Side-chain requirements of a nanobody directed at a bacterial restriction system protein

The target, a restriction system protein from Alphaproteobacteria, poses a problem of mixed chemistry. Its largely helical site sets aromatic and aliphatic residues among lysines and arginines, so a binder must cover nonpolar surface while accommodating the charges beside it. All structures and rankings here come from computation, and no affinity has been measured.

Target sequence: MAIRDVQTLMLPVLREAAADEVRIGDVVERLTNNFHLTSEERSHLLPSGRQTTFANRVHWAKSYLGKAGIVELTRRAHFRITARGREVLAQPPDRIDIKYLTRFPEF

Starting nanobody: QVQLQESGGGLVQAGGSLRLSCAASGSTVNRYGIGWYRQAPGKQRELVAVILEGITAYADSVKGRFTISRDNAKNTVYLQMDSLRPEDTAVYYCNAFGPFEGGPQYWGQGTQVTVSS

The two are predicted to dock like this:
């Protein structure tokens, strides 16, 4: 199975933050398990060697959700869902992609 | 911090082509999601295209006509605009958005594109 791209990860990331403040590293770990990544996918690194491709994509998904005001930074490496984010989850699209985010003026 | 400078705008006839450049300094473009936005007089700024981690996305109004690309060696992002229409007339802005805490954004000063009928 191919490593999921940022646009397919935004809704999963938002769902992980729905109940409580979360740490981005814990979200990466939970989604790695939830998507049943192969050992190759889990270990696949960016060219820098400092971060896995999947972890990098989860970080980017969180960042784009933040740009759209759907999640917010609370403290270092932690974020939570906003009121806008709860409205999105009340009527979620099949996926949150960049086109979907353009509906929000902050984006 | 990254600084962005757009170039390549100008006057072109409908059906023509232009290539916009977004040259970055102070940091590398591959550390950011890079977007092209445009704003016509009296309208809200709108996303035109974005490149992030090799993934591209386009506004429906430009899909099939515009292509965003990145040249890491030149630290530059391009917007190739083909089959231009008068409604593409706008100031085009380059935007860099980082994955880091606070989600910092950086904007260029813009380049004017005018498409005559």
């Amino acid at each position: 199975m191919a490593i999921r791209d940022v646009q397919t990860l935004m809704l999963p990331v938002l769902r992980e933050a729905a109940a409580d403040e979360v740490r981005i590293g814990d979200v990466v770990e939970r989604l790695t398990n939830n998507f049943h990544l192969t050992s190759e996918e889990r270990s696949h690194l960016l060219p820098s060697g400092r971060q896995t491709t999947f972890a990098n994509r989860v970080h980017w998904a969180k960042s784009y959700l933040g740009k759209a005001g759907i999640v917010e930074l609370t403290r270092r490496a932690h974020f939570r869902i906003t009121a806008r984010g709860r409205e999105v989850l009340a009527q979620p699209p099949d996926r949150i992609d960049i086109k979907y985010l353009t509906r929000f003026p902050e984006f | 911090q990254v600084q962005l400078q757009e170039s390549g705008g100008g006057l072109v006839q409908a059906g023509g082509s232009l290539r916009l450049s977004c040259a970055a300094s102070g940091s590398t473009v591959n550390r950011y999601g890079i977007g092209w936005y445009r704003q016509a007089p009296g309208k809200q700024r709108e996303l035109v295209a974005v490149i992030l981690e090799g993934i591209t996305a386009y506004a429906d109004s430009v899909k099939g006509r515009f292509t965003i690309s990145r040249d890491n060696a030149k630290n530059t992002v391009y917007l190739q605009m083909d089959s231009l229409r008068p409604e593409d007339t706008a100031v085009y802005y380059c935007n860099a958005f980082g994955p880091f805490e606070g989600g910092p954004q950086y904007w260029g000063q813009g380049t004017q594109v005018t498409v005559s009928s």

Numbering is sequential along each chain, not by an antibody scheme, and substitutions are always in the binder. Initially, CDR2 and CDR3 meet the target around its Trp60 and Tyr64, while framework Tyr37 and Asp60 reach target Lys67 and Lys99. Each mutant is compared with the reference, the best design up to that point.

1. Leu52 to Ile in CDR2 is paired with Phe97 to Leu in CDR3. Leu52 rests against target Val6, Trp60 and Tyr64, and Phe97 against target Ser63, Tyr64 and Lys67. The mutant is predicted to bind more tightly and becomes the reference. Both new residues keep the same partners, so a better fit of shape may be responsible, although neither can be credited alone.

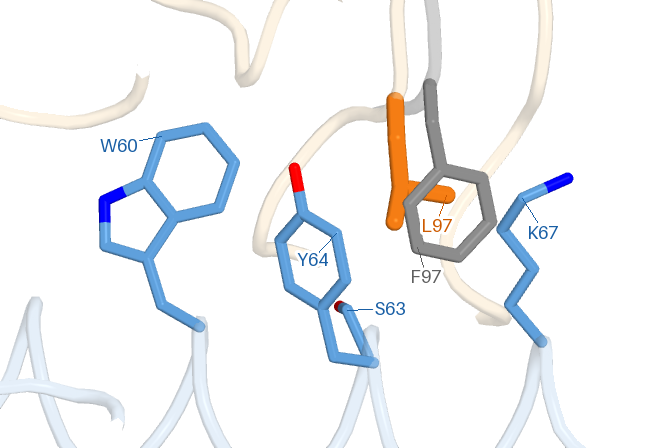
Phe97 to Leu beside target Trp60, Ser63, Tyr64 and Lys67, with the old side chain gray, the new one orange and the target blue. Only one of the repeated predictions is pictured each time, with dashes for its possible hydrogen bonds; the text goes by what most predictions agree on, which may be fewer bonds.

2. In CDR1, Val29 to Ile accompanies Arg31 to Asp. Val29 has no persistent target contact, and Arg31 only grazes target Trp60. The result is a predicted gain, and both substitutions are retained. Their contacts are unchanged, though binder Ile55 now reaches target Gln7. Replacing a positive charge with a negative one plausibly suits this basic surface.

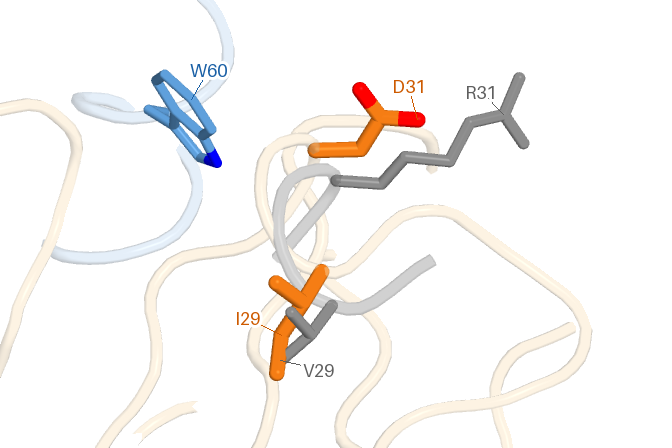
Arg31 to Asp and Val29 to Ile, with target Trp60.

3. Ile52 to Leu is combined with Gly98 to Leu. Ile52 lies on target Val6, Trp60 and Tyr64, while the Gly98 backbone hydrogen-bonds to target Ser63. This mutant is far less likely to bind, by the model, and has no reliable pose. Since the starting design accommodates Leu52, suspicion falls on position 98, where CDR3 may approach the helix too closely for a side chain.

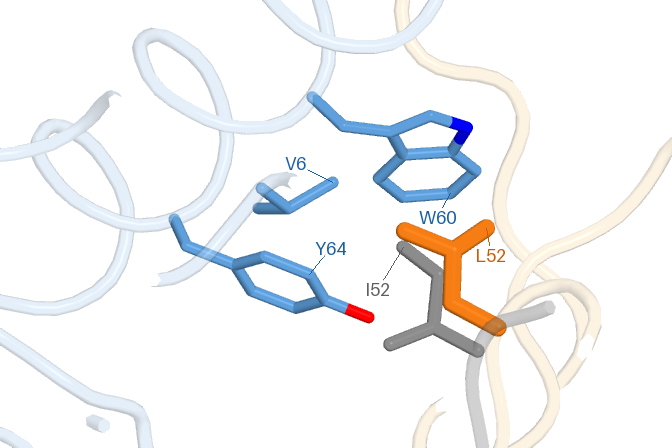
Ile52 to Leu, with target Val6, Trp60 and Tyr64.

4. Two glycines change, Gly33 to Ala in CDR1 and Gly102 to Lys in CDR3. The first lightly touches target Trp60 and Tyr64, the second target Leu73. The pair is computed to be strongly unfavorable. Ala33 packs against both rings and Lys102 finds no stable partner, while binder Pro99 loses its backbone hydrogen bond to target Lys62. The methyl group may crowd the interface, or the lysine may be repelled.

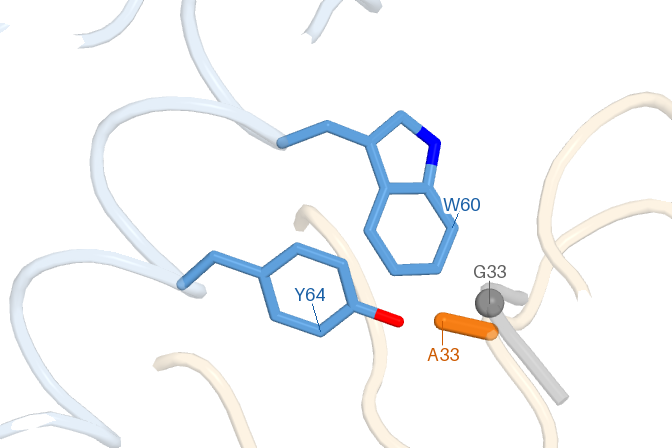
Gly33 to Ala, with target Trp60 and Tyr64.

5. Gly33 to Tyr comes with Glu53 to Gln. Gly33 skims the same two rings, and Glu53, in CDR2, lies against target Trp60 and forms a salt bridge with target Arg57. The predicted loss is large, and no dependable complex emerges. Tyrosine may be too bulky here, and neutral glutamine cannot form a salt bridge.

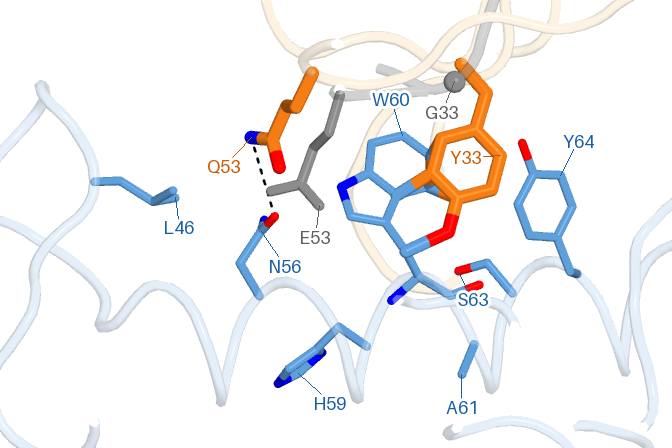
Gly33 to Tyr and Glu53 to Gln, with target residues including Asn56, His59, Trp60 and Tyr64.

6. Ile34 to Val in CDR1 is joined by Ala57 to Val in CDR2. Ile34 has marginal contact with target Tyr64, and Ala57 sits on target Ile98. The mutant is superior by the score and replaces the reference. Val34 makes no lasting contact, whereas Val57 stays on Ile98 and may cover it more fully. That could offset the loss of binder Ile55's contact with target Gln7 and of binder Pro99's hydrogen bond to target Lys62.

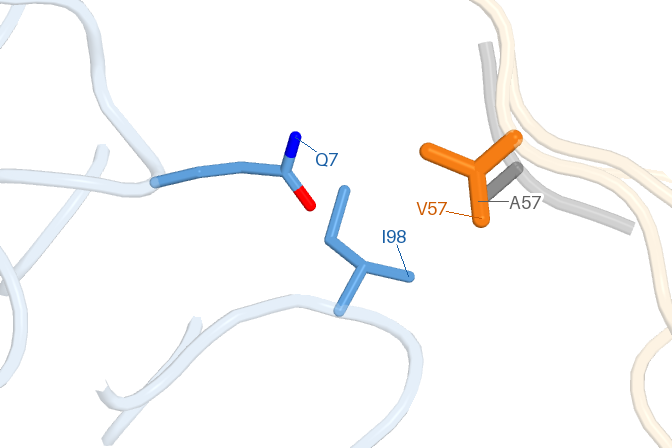
Ala57 to Val, with target Gln7 and Ile98.

7. Tyr32 to Ala in CDR1 is made with Ile55 to Thr in CDR2. Tyr32 brushes target Trp60, and Ile55 leans on target Asp5. Binding is predicted to be much weaker, with no trustworthy pose. Both substitutions remove nonpolar bulk that might support the loops, but the sparse original contacts do not explain so large an effect.

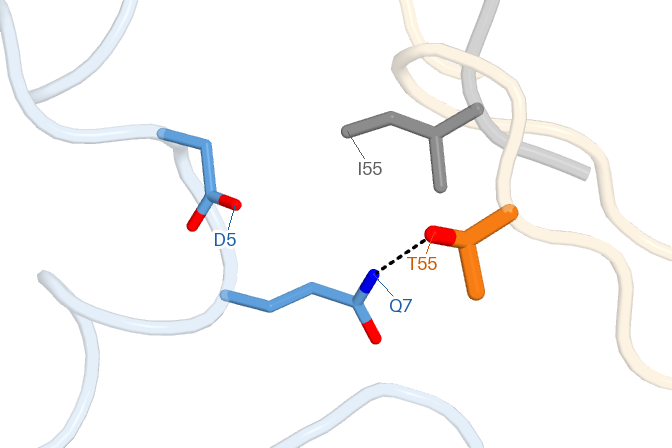
Ile55 to Thr, with target Asp5 and Gln7.

8. Val57 to Thr is paired with Leu97 to Lys. Val57 covers target Ile98; Leu97 contacts target Ser63, Tyr64 and Lys67, and its backbone hydrogen-bonds to target Trp60. The mutant is far inferior by the score and cannot be placed with confidence. A hydroxyl beside Ile98 and a positive charge beside Lys67 are both plausible penalties.

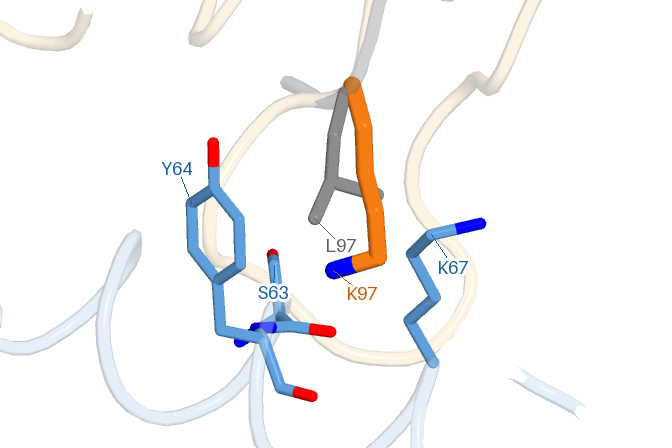
Leu97 to Lys, laid onto the earlier design's pose, with target Ser63, Tyr64 and Lys67.

9. Ile52 to Ala and Glu53 to Leu alter neighbors in CDR2. Ile52 spans target Val6, Trp60 and Tyr64, and Glu53 pairs with target Arg57 alongside Trp60. The model makes binding far less likely. Each new side chain retains only Trp60, and CDR3 loses backbone hydrogen bonds to target Trp60 and Lys62. Reduced packing and the missing salt bridge probably both contribute.

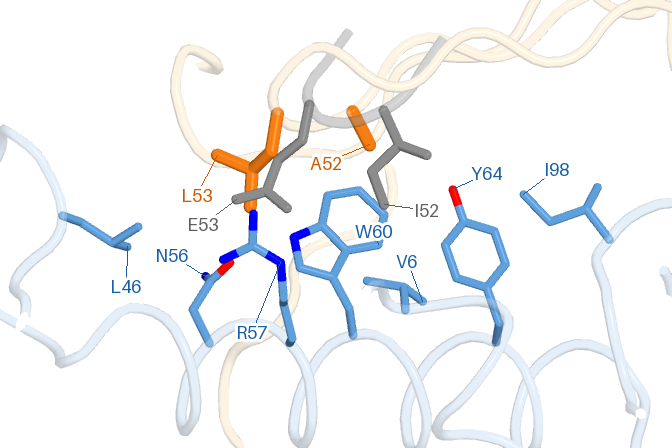
Glu53 to Leu and Ile52 to Ala, with target residues including Val6, Arg57, Trp60 and Tyr64.

10. Val50 to Tyr in CDR2 accompanies Gly103 to Asp in CDR3. Val50 contacts target Ile98, and Gly103 just reaches target Lys62 and Ser63. A large predicted loss follows. Tyr50 keeps Ile98 and adds packing and a hydrogen bond with target Tyr64, but Asp103 has no steady partner, and binder Leu97 loses target Ser63 and its hydrogen bond to target Trp60. Either substitution may displace CDR3.

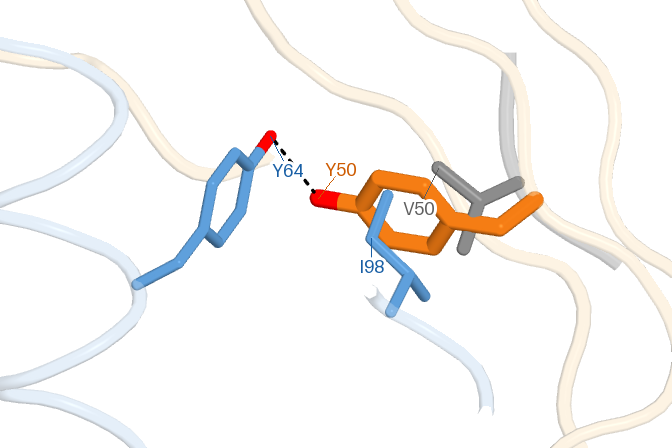
Val50 to Tyr, with target Tyr64 and Ile98.

11. Asp31 to Leu is combined with Ile52 to Ala. Asp31 grazes target Trp60, while Ile52 nestles among target Val6, Trp60 and Tyr64. The combination is computed to be very unfavorable. The pose shifts: Leu31 lacks a stable contact, Ala52 scarcely reaches Tyr64, and binder Glu53 no longer packs against target Arg57 or Trp60. Alanine again seems too small to anchor CDR2, though the lost charge may also matter.

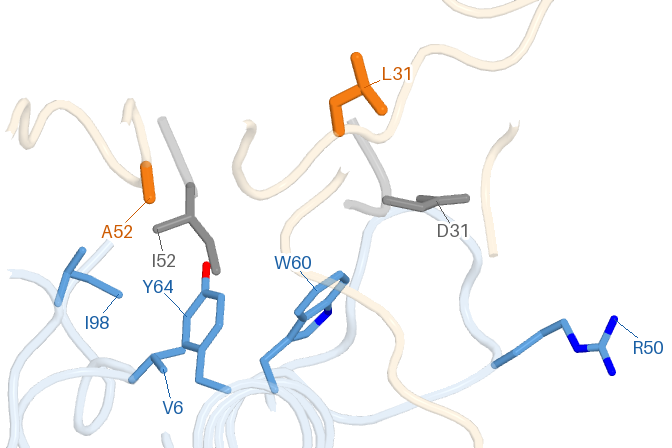
Ile52 to Ala and Asp31 to Leu, with target Val6, Arg50, Trp60, Tyr64 and Ile98.

12. Val57 to Ile comes with Gly103 to Met. The valine rests on target Ile98, and the glycine skirts target Lys62 and Ser63. The mutant is predicted to bind much more weakly. Ile57 keeps Ile98 and adds target Gln7, but Met103 finds no consistent partner, and binder Phe100 trades its backbone hydrogen bond to target Lys62 for packing on target Gln51 and His59. Both replacements of Gly103 thus coincide with altered CDR3 contacts, suggesting that the loop depends on glycine's flexibility.

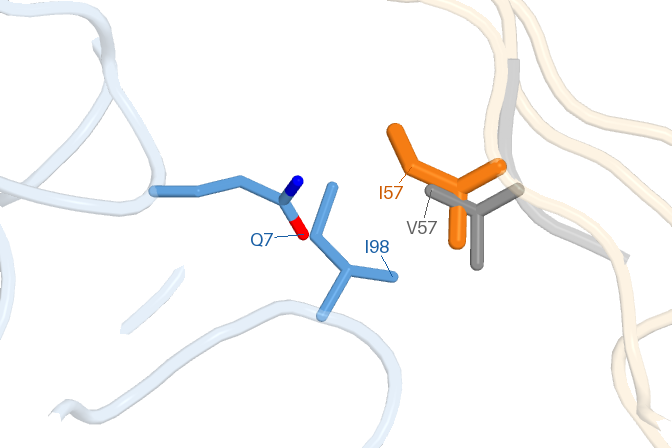
Val57 to Ile, with target Gln7 and Ile98.

13. Asn30 to Leu in CDR1 is made with Val57 to Leu. Asn30 is at the fringe of target Trp60, and Val57 abuts target Ile98. The mutant is inferior by the score. Both leucines preserve these contacts, which leaves the decline unexplained.

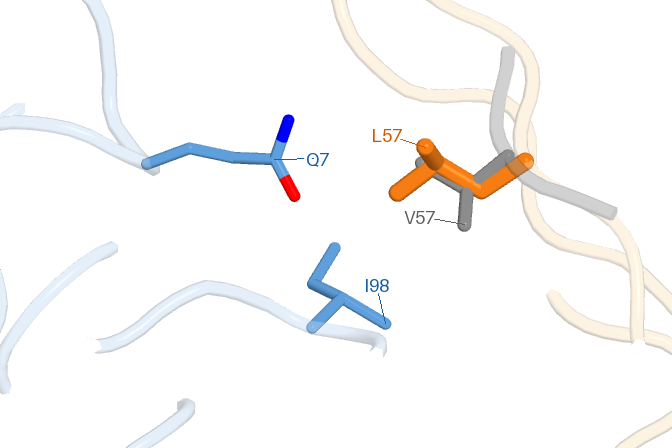
Val57 to Leu, with target Gln7 and Ile98.

14. Glu53 to Leu and Glu101 to Asn remove two acids. Glu53 pairs with target Arg57, while Glu101, in CDR3, lies along target Arg76 and hydrogen-bonds to the backbone of target Ala77. The predicted loss is large. Leu53 touches Arg57 without a salt bridge, and Asn101 leaves its partners, merely brushing target Lys62. Charge complementarity is probably weakened at both ends of the site.

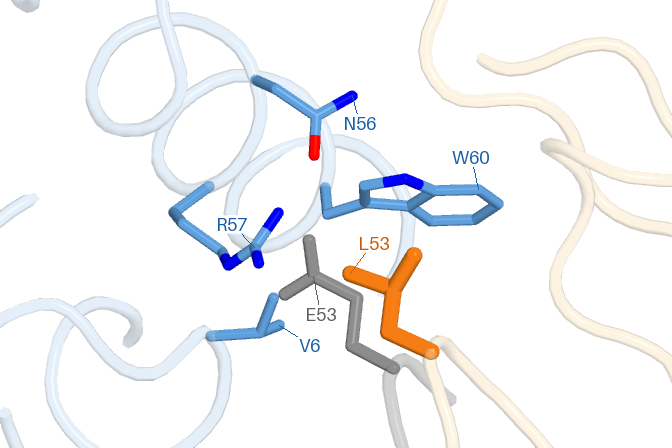
Glu53 to Leu, with target Val6, Asn56, Arg57 and Trp60.

15. Val50 to Met is paired with Ile55 to Asn. These CDR2 residues contact target Ile98 and Asp5, respectively. The mutant is less likely to bind, by the model. Met50 extends to target Tyr64, while Asn55 almost loses Asp5. As with tyrosine, extra reach from position 50 comes without a net benefit, though the weaker packing at 55 could be responsible.

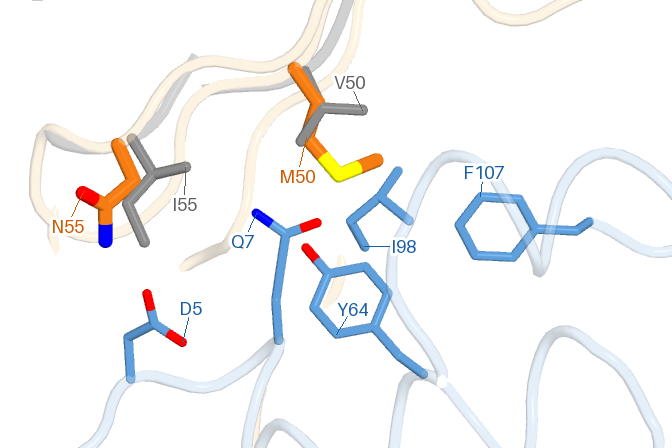
Val50 to Met and Ile55 to Asn, with target Asp5, Gln7, Tyr64, Ile98 and Phe107.

16. In CDR3, Asn95 to Gln accompanies Pro99 to Phe. Asn95 lightly meets target Lys67; Pro99 fits against target Asn56, His59 and Trp60, with a backbone hydrogen bond to His59. The pair is computed to be strongly unfavorable. Gln95 remains peripheral, and Phe99 keeps the packing partners but hydrogen-bonds to target Ser63 instead. Binder Ile52 loses target Val6, and binder Leu97 its hydrogen bond to target Trp60, suggesting that proline's compact, rigid ring helps seat both loops.

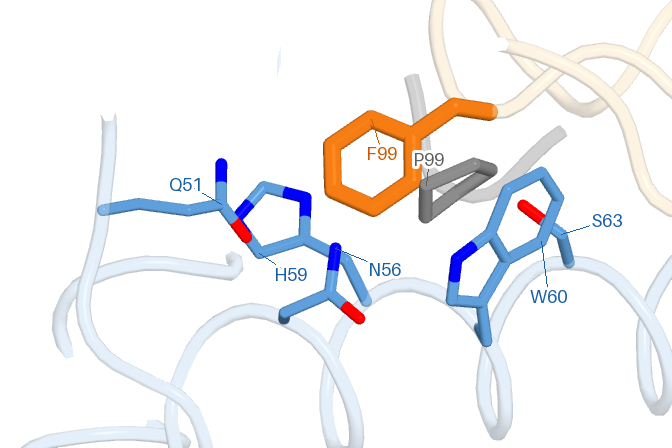
Pro99 to Phe, with target Gln51, Asn56, His59, Trp60 and Ser63.

The best design overall is mutant 6, which carries Ile29, Asp31, Val34, Ile52, Val57 and Leu97. Its modelled interface is confident, and it is predicted to bind much more tightly than the starting nanobody.

Final nanobody: QVQLQESGGGLVQAGGSLRLSCAASGSTINDYGVGWYRQAPGKQRELVAVIIEGITVYADSVKGRFTISRDNAKNTVYLQMDSLRPEDTAVYYCNALGPFEGGPQYWGQGTQVTVSS

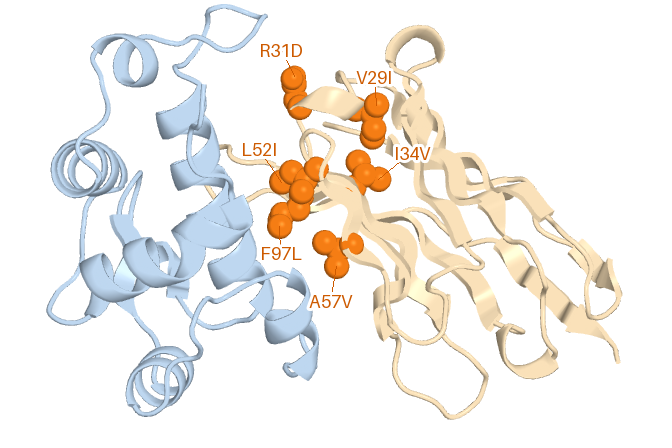
The final complex, with the target pale blue, the binder pale orange and side chains that differ from the start as orange spheres.

Because substitutions come in pairs, the preferences of individual positions remain inferences. The predictions favor medium-sized aliphatic side chains at the center: binder Ile52 on target Val6, Trp60 and Tyr64, binder Leu97 on target Ser63, Tyr64 and Lys67, and valines at binder positions 50 and 57 on target Ile98. Around these, they favor binder Ile55 against target Asp5 and acids facing the basic rim, with binder Glu53 at target Arg57 and binder Glu101 at target Arg76. The model also retains binder Asp60 at target Lys99 and binder Gln105 at target Lys67.

CDR3 appears to need Gly98 and Pro99 to hold its backbone against the target helix. The predictions argue against replacing binder glycines 33, 98, 102 and 103, shrinking position 52, neutralizing the interface glutamates, or adding lysine to CDR3. Extra side-chain contacts seem of little value when they come at the cost of that loop's backbone hydrogen bonds.